A surface that mixes carboxylates with small hydrophobic patches poses a chemical problem: a binder must cover the nonpolar parts without stripping water from charged groups and leaving them unpaired. Our example is such a site, formed by strands and loops of a DUF2283 domain-containing protein from Mycobacterium.

Target sequence: MITLSVDTSVGAAYIQLTDKPVAETVEETPDIQVDFDAAGVVVGIEVLNLAADLPVESLSEKYRFANINDVLALSQVKPAIHASIYSAGPGRGFMQTIQTPIAV

The starting design is a helical minibinder of 76 residues: DERTRELVRSLLRLIRRRQGRPGGSSERIWRIVRRFAEEHDPELLEAIEGLGPDTDAEELERIVEAFLARVEAELQ

The predicted pose of the binder on its target:
């Protein structure tokens, strides 16, 4: 199951594509770290700035994903982050962790 | 302070998620922790005073865990 965890208090979000152990990480940008399993397949992506754009097309060209559904799920990350922030309510300085399944 | 506890718990989850991952950036994690302490918790800021962006994630985890344990004990 693909999940998105949004932590508005620290300003970070993590999309988990697989539950395989993380073997290596690459810093794609200062705001984006990409986690890989031992086979070099993306298992998750850390977004360290909720306002940052997630360059889905560039990531899909650079890195290996287990299937097309993982790539499609990335396009839902930004809308899902926005929905999580909206649900938490503007102006509350928010200290919420929201874990949401991403349907593909 | 329940708000403080939630903030520290969030920091710990981020730190733990990034801990021990070869190639990851500890500098960005440090900046997040420091900004958080400056904005929300002077006691946490004092606890990390003297540490820098080259502090590894395991050391940050130990410090933040100790701080959370103290805050939780004070709520008893």
């Amino acid at each position: 199951m693909i999940t998105l965890s949004v932590d508005t208090s620290v300003g970070a979000a993590y999309i988990q594509l697989t539950d395989k152990p993380v073997a290596e990480t690459v810093e794609e940008t200062p705001d984006i770290q990409v986690d890989f399993d031992a086979a070099g397949v993306v298992v998750g992506i850390e977004v360290l700035n909720l306002a940052a754009d997630l360059p889905v097309e560039s990531l899909s060209e650079k890195y290996r994903f287990a299937n097309i559904n993982d790539v499609l799920a990335l396009s839902q990350v930004k809308p899902a982050i926005h929905a999580s922030i909206y649900s938490a309510g503007p102006g509350r300085g928010f200290m919420q962790t929201i874990q949401t399944p991403i349907a593909v | 302070d329940e708000r403080t506890r939630e903030l520290v718990r969030s920091l710990l989850r981020l730190i733990r998620r990034r801990q021990g991952r070869p190639g990851g950036s500890s500098e960005r994690i440090w900046r997040i922790v420091r900004r958080f302490a400056e904005e929300h918790d002077p006691e946490l800021l004092e606890a990390i005073e003297g540490l820098g962006p080259d502090t590894d994630a395991e050391e940050l985890e130990r410090i933040v865990e100790a701080f959370l344990a103290r805050v939780e004990a004070e709520l008893q």

Its first two helices and the loop between them face the target. Each variant is built on the best design so far and compared with it. All structures and binding outcomes here are computed predictions, with no affinity measurements behind them.

## Position 49

The first mutation is Glu49 to Asp, in a binder loop that makes no lasting contact with the target. For this variant, predicted affinity holds steady. Asp49 keeps the charge and also stays clear of the target, so there is little reason for a difference. We retain Glu49.

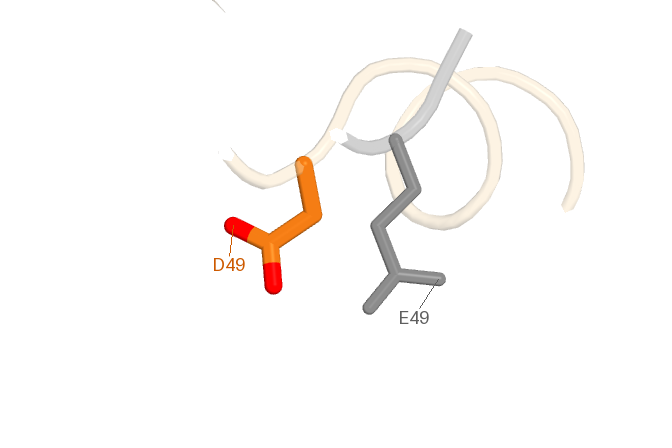
Glu49 to Asp, with no target residue near enough to draw; close-ups show the old side chain in gray, the new in orange and target residues in blue. Throughout, dashed lines are the polar contacts of just the one model drawn; the text follows the consensus of the predictions, so the two can differ.

## Positions 6 and 22

Next come Glu6 to Ser and Pro22 to Lys. Glu6, on helix 1, has no regular partner, while Pro22 in the loop forms a backbone hydrogen bond with the target's Thr25. The pair matches the best design so far in predicted binding and is not kept. Ser6 gains a hydrogen bond to target Gln96, to no evident net benefit. Lys22 preserves the Thr25 bond, which needs only main-chain atoms.

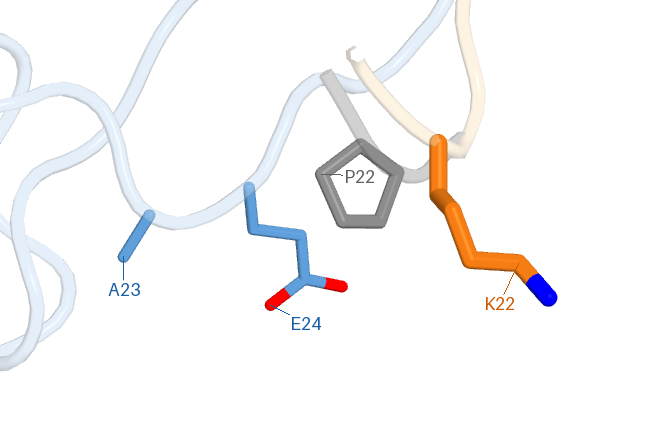
Pro22 to Lys, beside target Ala23 and Glu24.

## Position 21

Now take Arg21 to Ile. This loop arginine lies against the target's Val22 and Asp35 and forms a salt bridge with the latter. Predicted binding strength is far lower, and no reliable placement of the binder emerges. A short, branched hydrocarbon probably cannot replace a long, positively charged side chain beside an acidic patch. Arg21 stays.

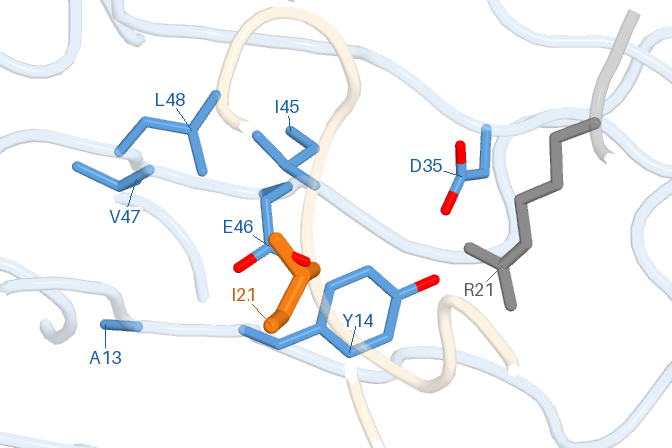
Arg21 to Ile, laid onto the earlier pose near target Tyr14, Asp35 and Glu46.

## Position 17

On helix 1, Arg17 rests on the target's Tyr14 and pairs with its Glu46. The binder is modified by Arg17 to Thr, and its computed affinity falls. The binding geometry is uncertain, but threonine plausibly lacks both the reach for the ring and the charge for the carboxylate. We keep arginine.

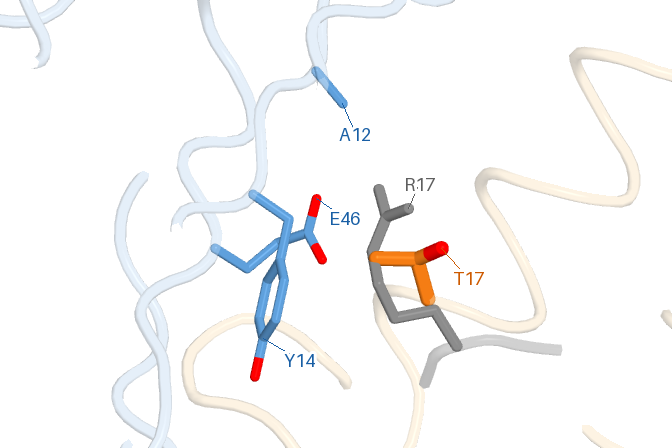
Arg17 to Thr, laid onto the earlier pose with target Ala12, Tyr14 and Glu46.

## Position 36

Phe36, on helix 2, only grazes the target's Ser9 and Val10. Here is the takeaway for Phe36 to Ser: predicted binding improves. Ser36 just brushes Ser9, so no new contact explains the gain; perhaps the bulky ring was an awkward fit at the rim. This becomes the best design so far.

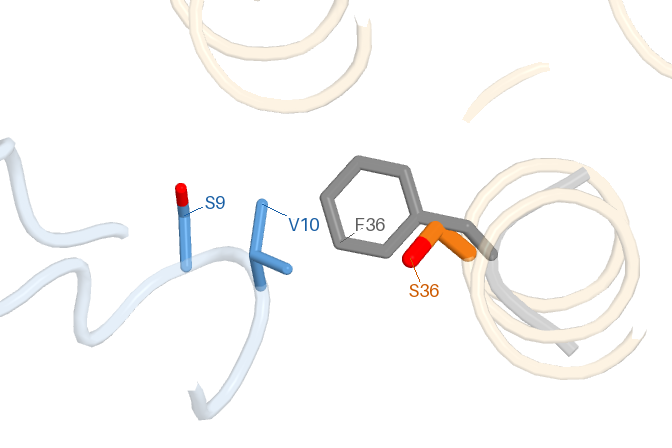
Phe36 to Ser, next to target Ser9 and Val10.

## Positions 28, 56 and 61

This variant combines Arg28 to Lys, Asp56 to Lys and Glu61 to Ala. Arg28, on helix 2, contacts the target's Pro30 and Leu48 and hydrogen-bonds to the Pro30 backbone; the other two lie off the interface. With these mutations, the modelled association improves greatly, and all three are carried forward.

Lys28 forms a salt bridge with target Asp31 and still touches Leu48. Binder Leu14 and Ile32 gain packing on target Ala12 and Val10, respectively, while binder Arg13 loses its packing on Thr97 and Arg18 its hydrogen bond to Gln33. The binder also becomes more positive, which may suit an acidic target. No single mutation can be credited.

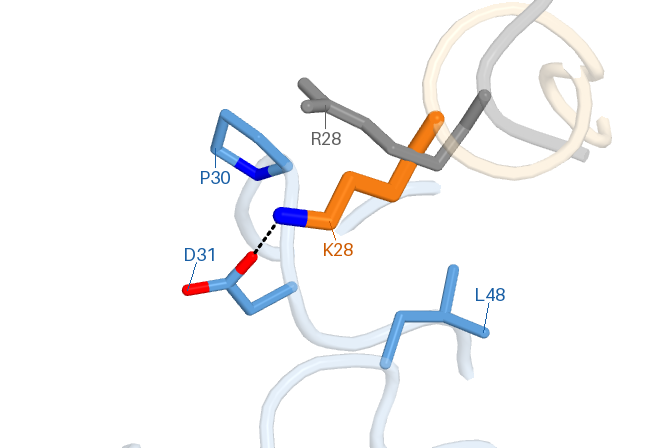
Arg28 to Lys, among target Pro30, Asp31 and Leu48.

## Position 7

Consider Leu7 to Ala, on helix 1, where the leucine sits against target Ser9. For this variant, predicted affinity declines sharply. Ala7 hardly reaches Ser9, and farther along the helix, Arg13 loses a hydrogen bond to target Thr97 and Leu14 its packing on Ala12. Leucine apparently helps seat the whole helix, and we retain it.

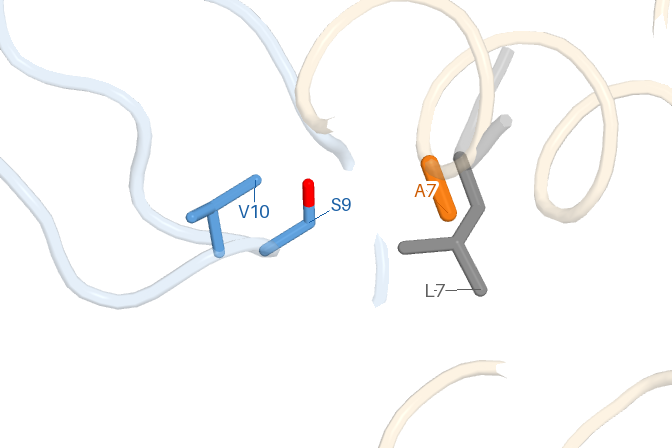
Leu7 to Ala, facing target Ser9 and Val10.

## Positions 6, 7 and 17

Helix 1 now receives Glu6 to Leu, Leu7 to Ile and Arg17 to Tyr. At this stage Glu6 touches target Phe94, Leu7 touches Ser9, and Arg17 engages Tyr14 and Glu46. The set underperforms the best design so far by a wide predicted margin and is dropped. No dependable pose is found. Removing the Arg17 charge is a reasonable suspect, given the threonine variant, but the other mutations may contribute.

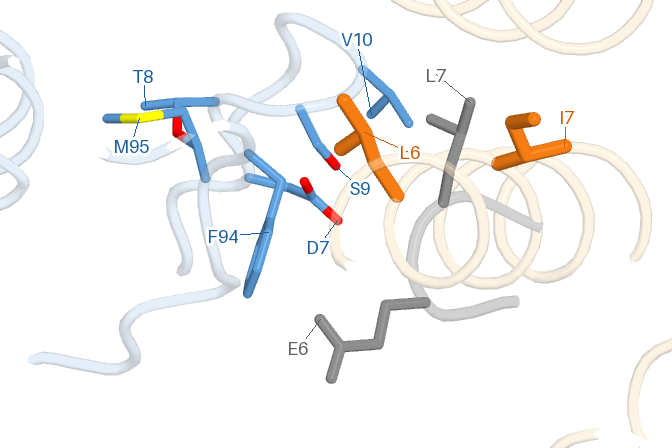
Glu6 to Leu and Leu7 to Ile, laid onto the earlier pose near target Ser9, Val10 and Phe94.

## Positions 1 and 27

The next mutations are Asp1 to Ser, at the binder's amino terminus, and Glu27 to Lys, on its second helix. Neither original residue holds a contact with the target. Predicted binding strength is higher, and both are kept. The new residues make no steady contacts either, and Arg21 stops packing against target Asp35, so contacts do not explain the result. Weaker long-range repulsion from the acidic target is a possibility.

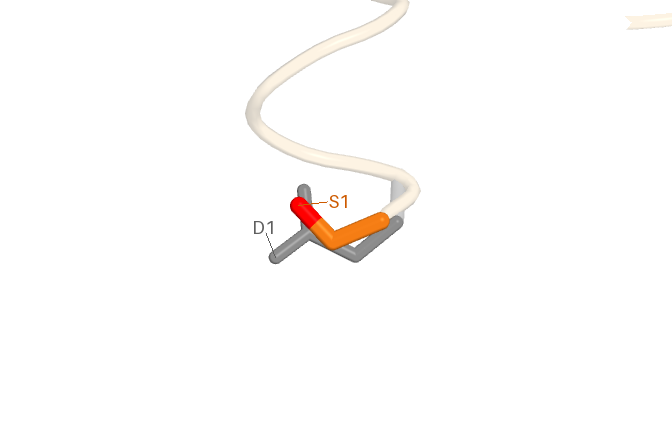
Asp1 to Ser, with no target residue close enough to show.

## Positions 21, 22 and 32

Arg21 now lies on target Val22, Pro22 bonds to the Thr25 backbone, and Ile32 on helix 2 covers target Val10 and Leu48. We apply Arg21 to Gln, Pro22 to Met and Ile32 to Tyr, and computed affinity falls steeply. The complex cannot be placed with confidence. Losing Arg21 may suffice, though tyrosine could also crowd the hydrophobic patch. None is adopted.

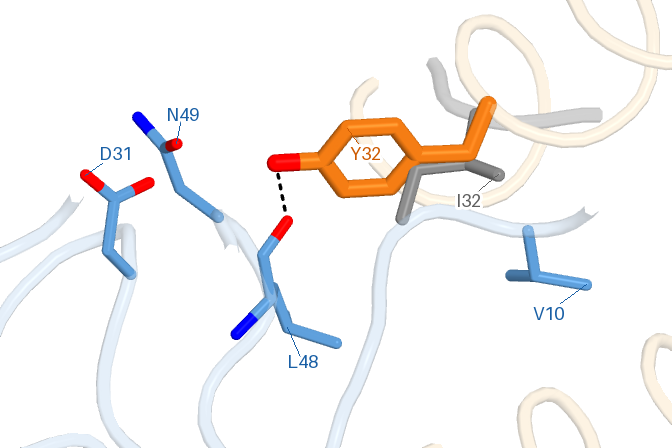
Ile32 to Tyr, near target Val10, Asp31 and Leu48.

## Positions 6, 7 and 28

Here we have Glu6 to Ala, Leu7 to Ile and Lys28 to Pro. Glu6 skims target Phe94, Leu7 meets Ser9 and Phe94, and Lys28 pairs with Asp31 while touching Leu48. Predicted binding deteriorates, so the set is discarded.

Ala6 has no partner and Ile7 only brushes Val10. Pro28 contacts Pro30 and Leu48 but gives up the salt bridge, while binder Arg21 regains packing on Asp35. The lost contacts, or proline's strain on a helix, could each be responsible.

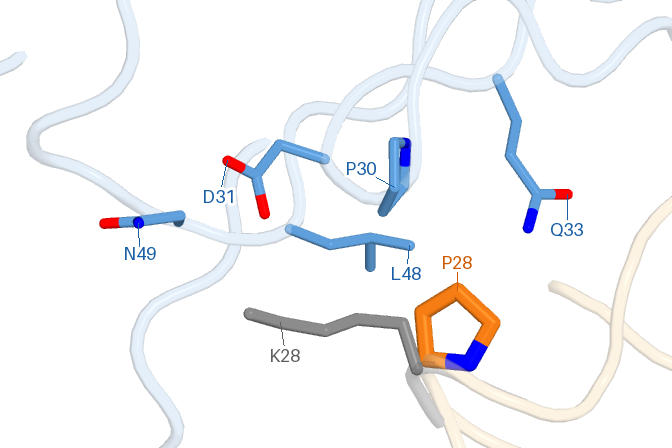
Lys28 to Pro, beside target Pro30, Asp31 and Leu48.

## Position 6

Glu6, lightly touching target Phe94, is now changed alone. With Glu6 to Trp, the modelled association weakens. Trp6 lies against target Met95 and Gln96 and hydrogen-bonds to the Met95 backbone, but neighbouring Leu7 loses its packing on Ser9. New contacts at the edge may thus cost a more useful one. Glu6 stays.

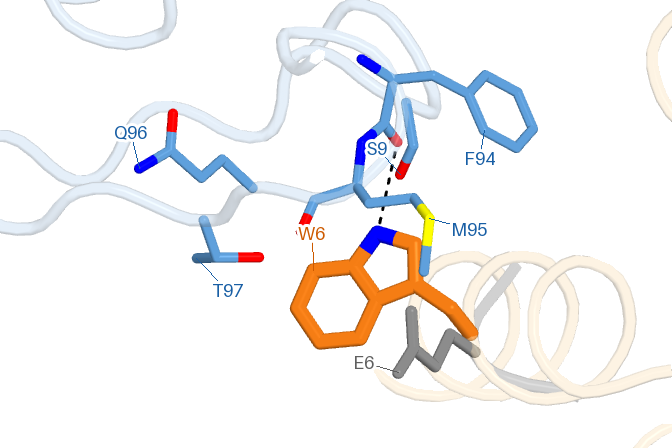
Glu6 to Trp, near target Ser9, Phe94, Met95 and Gln96.

## Position 25

The binder's loop residue Ser25 nestles against the target's Glu27 and makes a backbone hydrogen bond to its Gln33. For the Ser25 to Gln variant, predicted affinity declines markedly. Gln25 retains only a glancing contact with Gln33, which now hydrogen-bonds to binder Arg18. The loop probably needs a small residue to approach this closely, so serine remains.

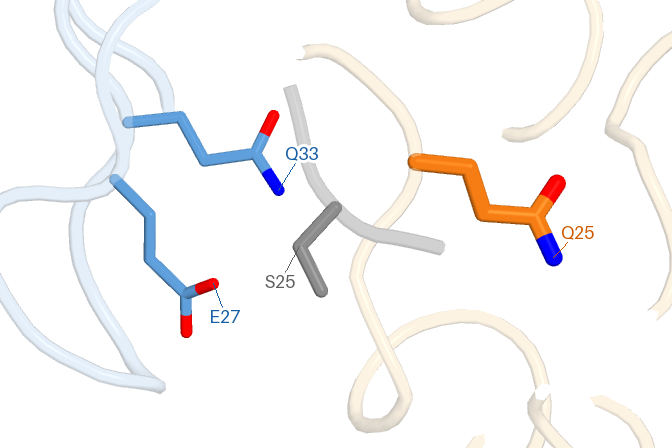
Ser25 to Gln, with target Glu27 and Gln33.

## Positions 13, 14 and 22

This set comprises Arg13 to Ser, Leu14 to Trp and Pro22 to Asp. On helix 1, Arg13 pairs with target Asp7 and hydrogen-bonds to Thr97, and Leu14 covers Ala12; Pro22 has its backbone bond to Thr25. In the prediction, the variant falls far short of the best design so far and is set aside.

The binder shifts. Ser13 loses contact, Trp14 spreads over target Asp7, Val10 and Ala12, and Asp22 sits near the like-charged Asp35. Binder Arg17 takes over Asp7 and Thr97, leaving Tyr14 to Arg21, while Leu7 and Leu11 lose their packing. Excess bulk, a lost charge and repulsion are all plausible causes.

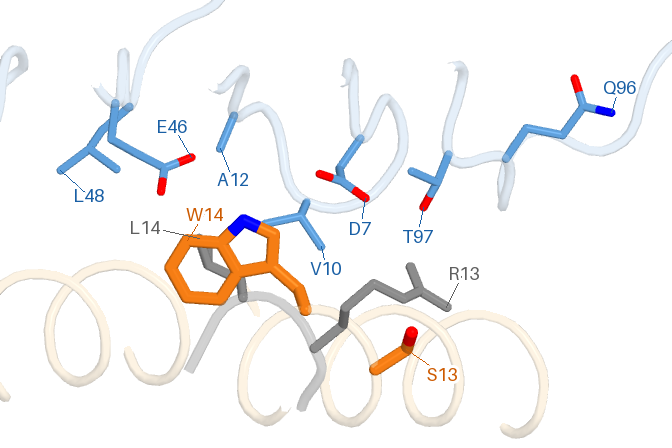
Leu14 to Trp and Arg13 to Ser, near target Asp7, Val10, Ala12 and Thr97.

## Positions 3, 7 and 18

Now examine Arg3 to His, Leu7 to Met and Arg18 to Asn, all on helix 1. Arg3 touches target Phe94, Leu7 touches Ser9 and Phe94, and Arg18 forms salt bridges with Asp35 and Glu46. Predicted binding strength is much lower, and none is retained.

His3 keeps Phe94 and Met7 keeps only Ser9, while Asn18 merely grazes Gln33. Binder Arg21 leaves Val22 for Thr25 and Glu46, and binder Ser10 loses its hydrogen bond to Ser9. The missing Arg18 salt bridges seem the likeliest cause, though their effect is not isolated.

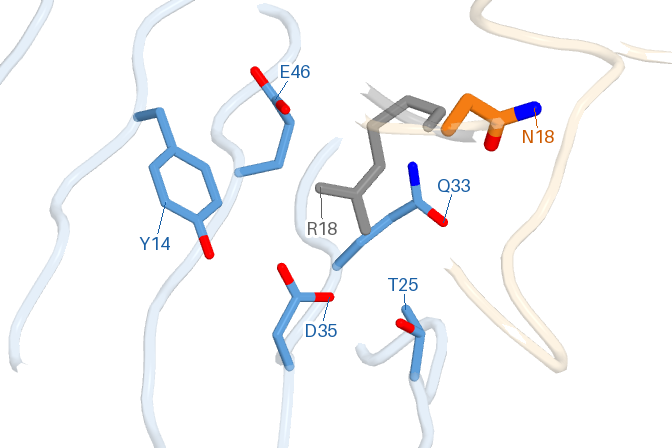
Arg18 to Asn, facing target Gln33, Asp35 and Glu46.

## Position 21 again

Arg21 rests on target Val22. The binder is modified by Arg21 to Tyr, and its expected affinity falls substantially. Tyr21 still covers Val22, and binder Arg18 gains a hydrogen bond to Gln33, so the contacts offer little explanation. Every replacement tried here removes a positive charge, suggesting that attraction to the nearby acids matters even without a steady salt bridge. Arg21 is kept.

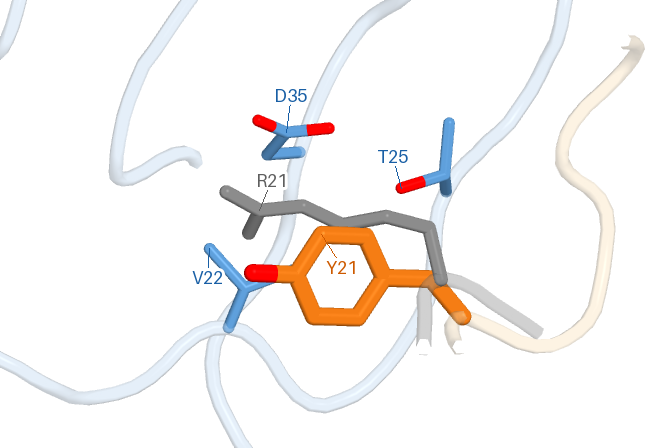
Arg21 to Tyr, near target Val22, Thr25 and Asp35.

## What this target asks of a binder

The best design overall carries Asp1 to Ser, Glu27 to Lys, Arg28 to Lys, Phe36 to Ser, Asp56 to Lys and Glu61 to Ala. It is predicted to bind far better than the start, with a confidently modelled interface.

Final sequence: SERTRELVRSLLRLIRRRQGRPGGSSKKIWRIVRRSAEEHDPELLEAIEGLGPDTKAEELARIVEAFLARVEAELQ

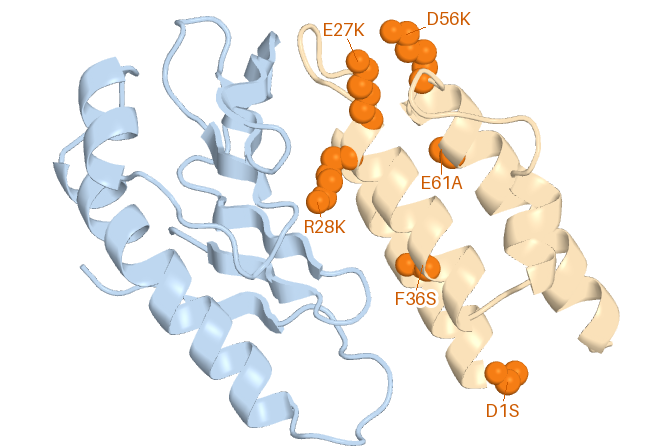
The final complex, with the target pale blue, the binder pale orange and side chains that differ from the start as orange spheres.

The predictions favor long, positive side chains facing the target's acids: Arg13 at Asp7, Arg17 at Glu46 and Tyr14, Arg18 at Asp35 and Glu46, Arg21 over Val22, and Lys28 at Asp31. Single mutations support this at positions 17 and 21; elsewhere the evidence comes from combinations.

They also favor medium-sized aliphatic residues between those charges. Binder Leu7 meets Ser9 and Phe94, Leu11 and Leu14 cover Val10 and Ala12, and Ile29 and Ile32 lie on Leu48, although positions 11 and 29 were never varied. In the loop, the models favor a small serine at 25 and an intact backbone bond from position 22 to target Thr25. Away from the interface, fewer acidic residues seem helpful.

The changes to avoid, on these predictions, are neutralizing the interface arginines, shrinking Leu7, enlarging Ser25 and placing bulky aromatics at rim positions 6 and 36. An added contact is of little use if it unseats those already there.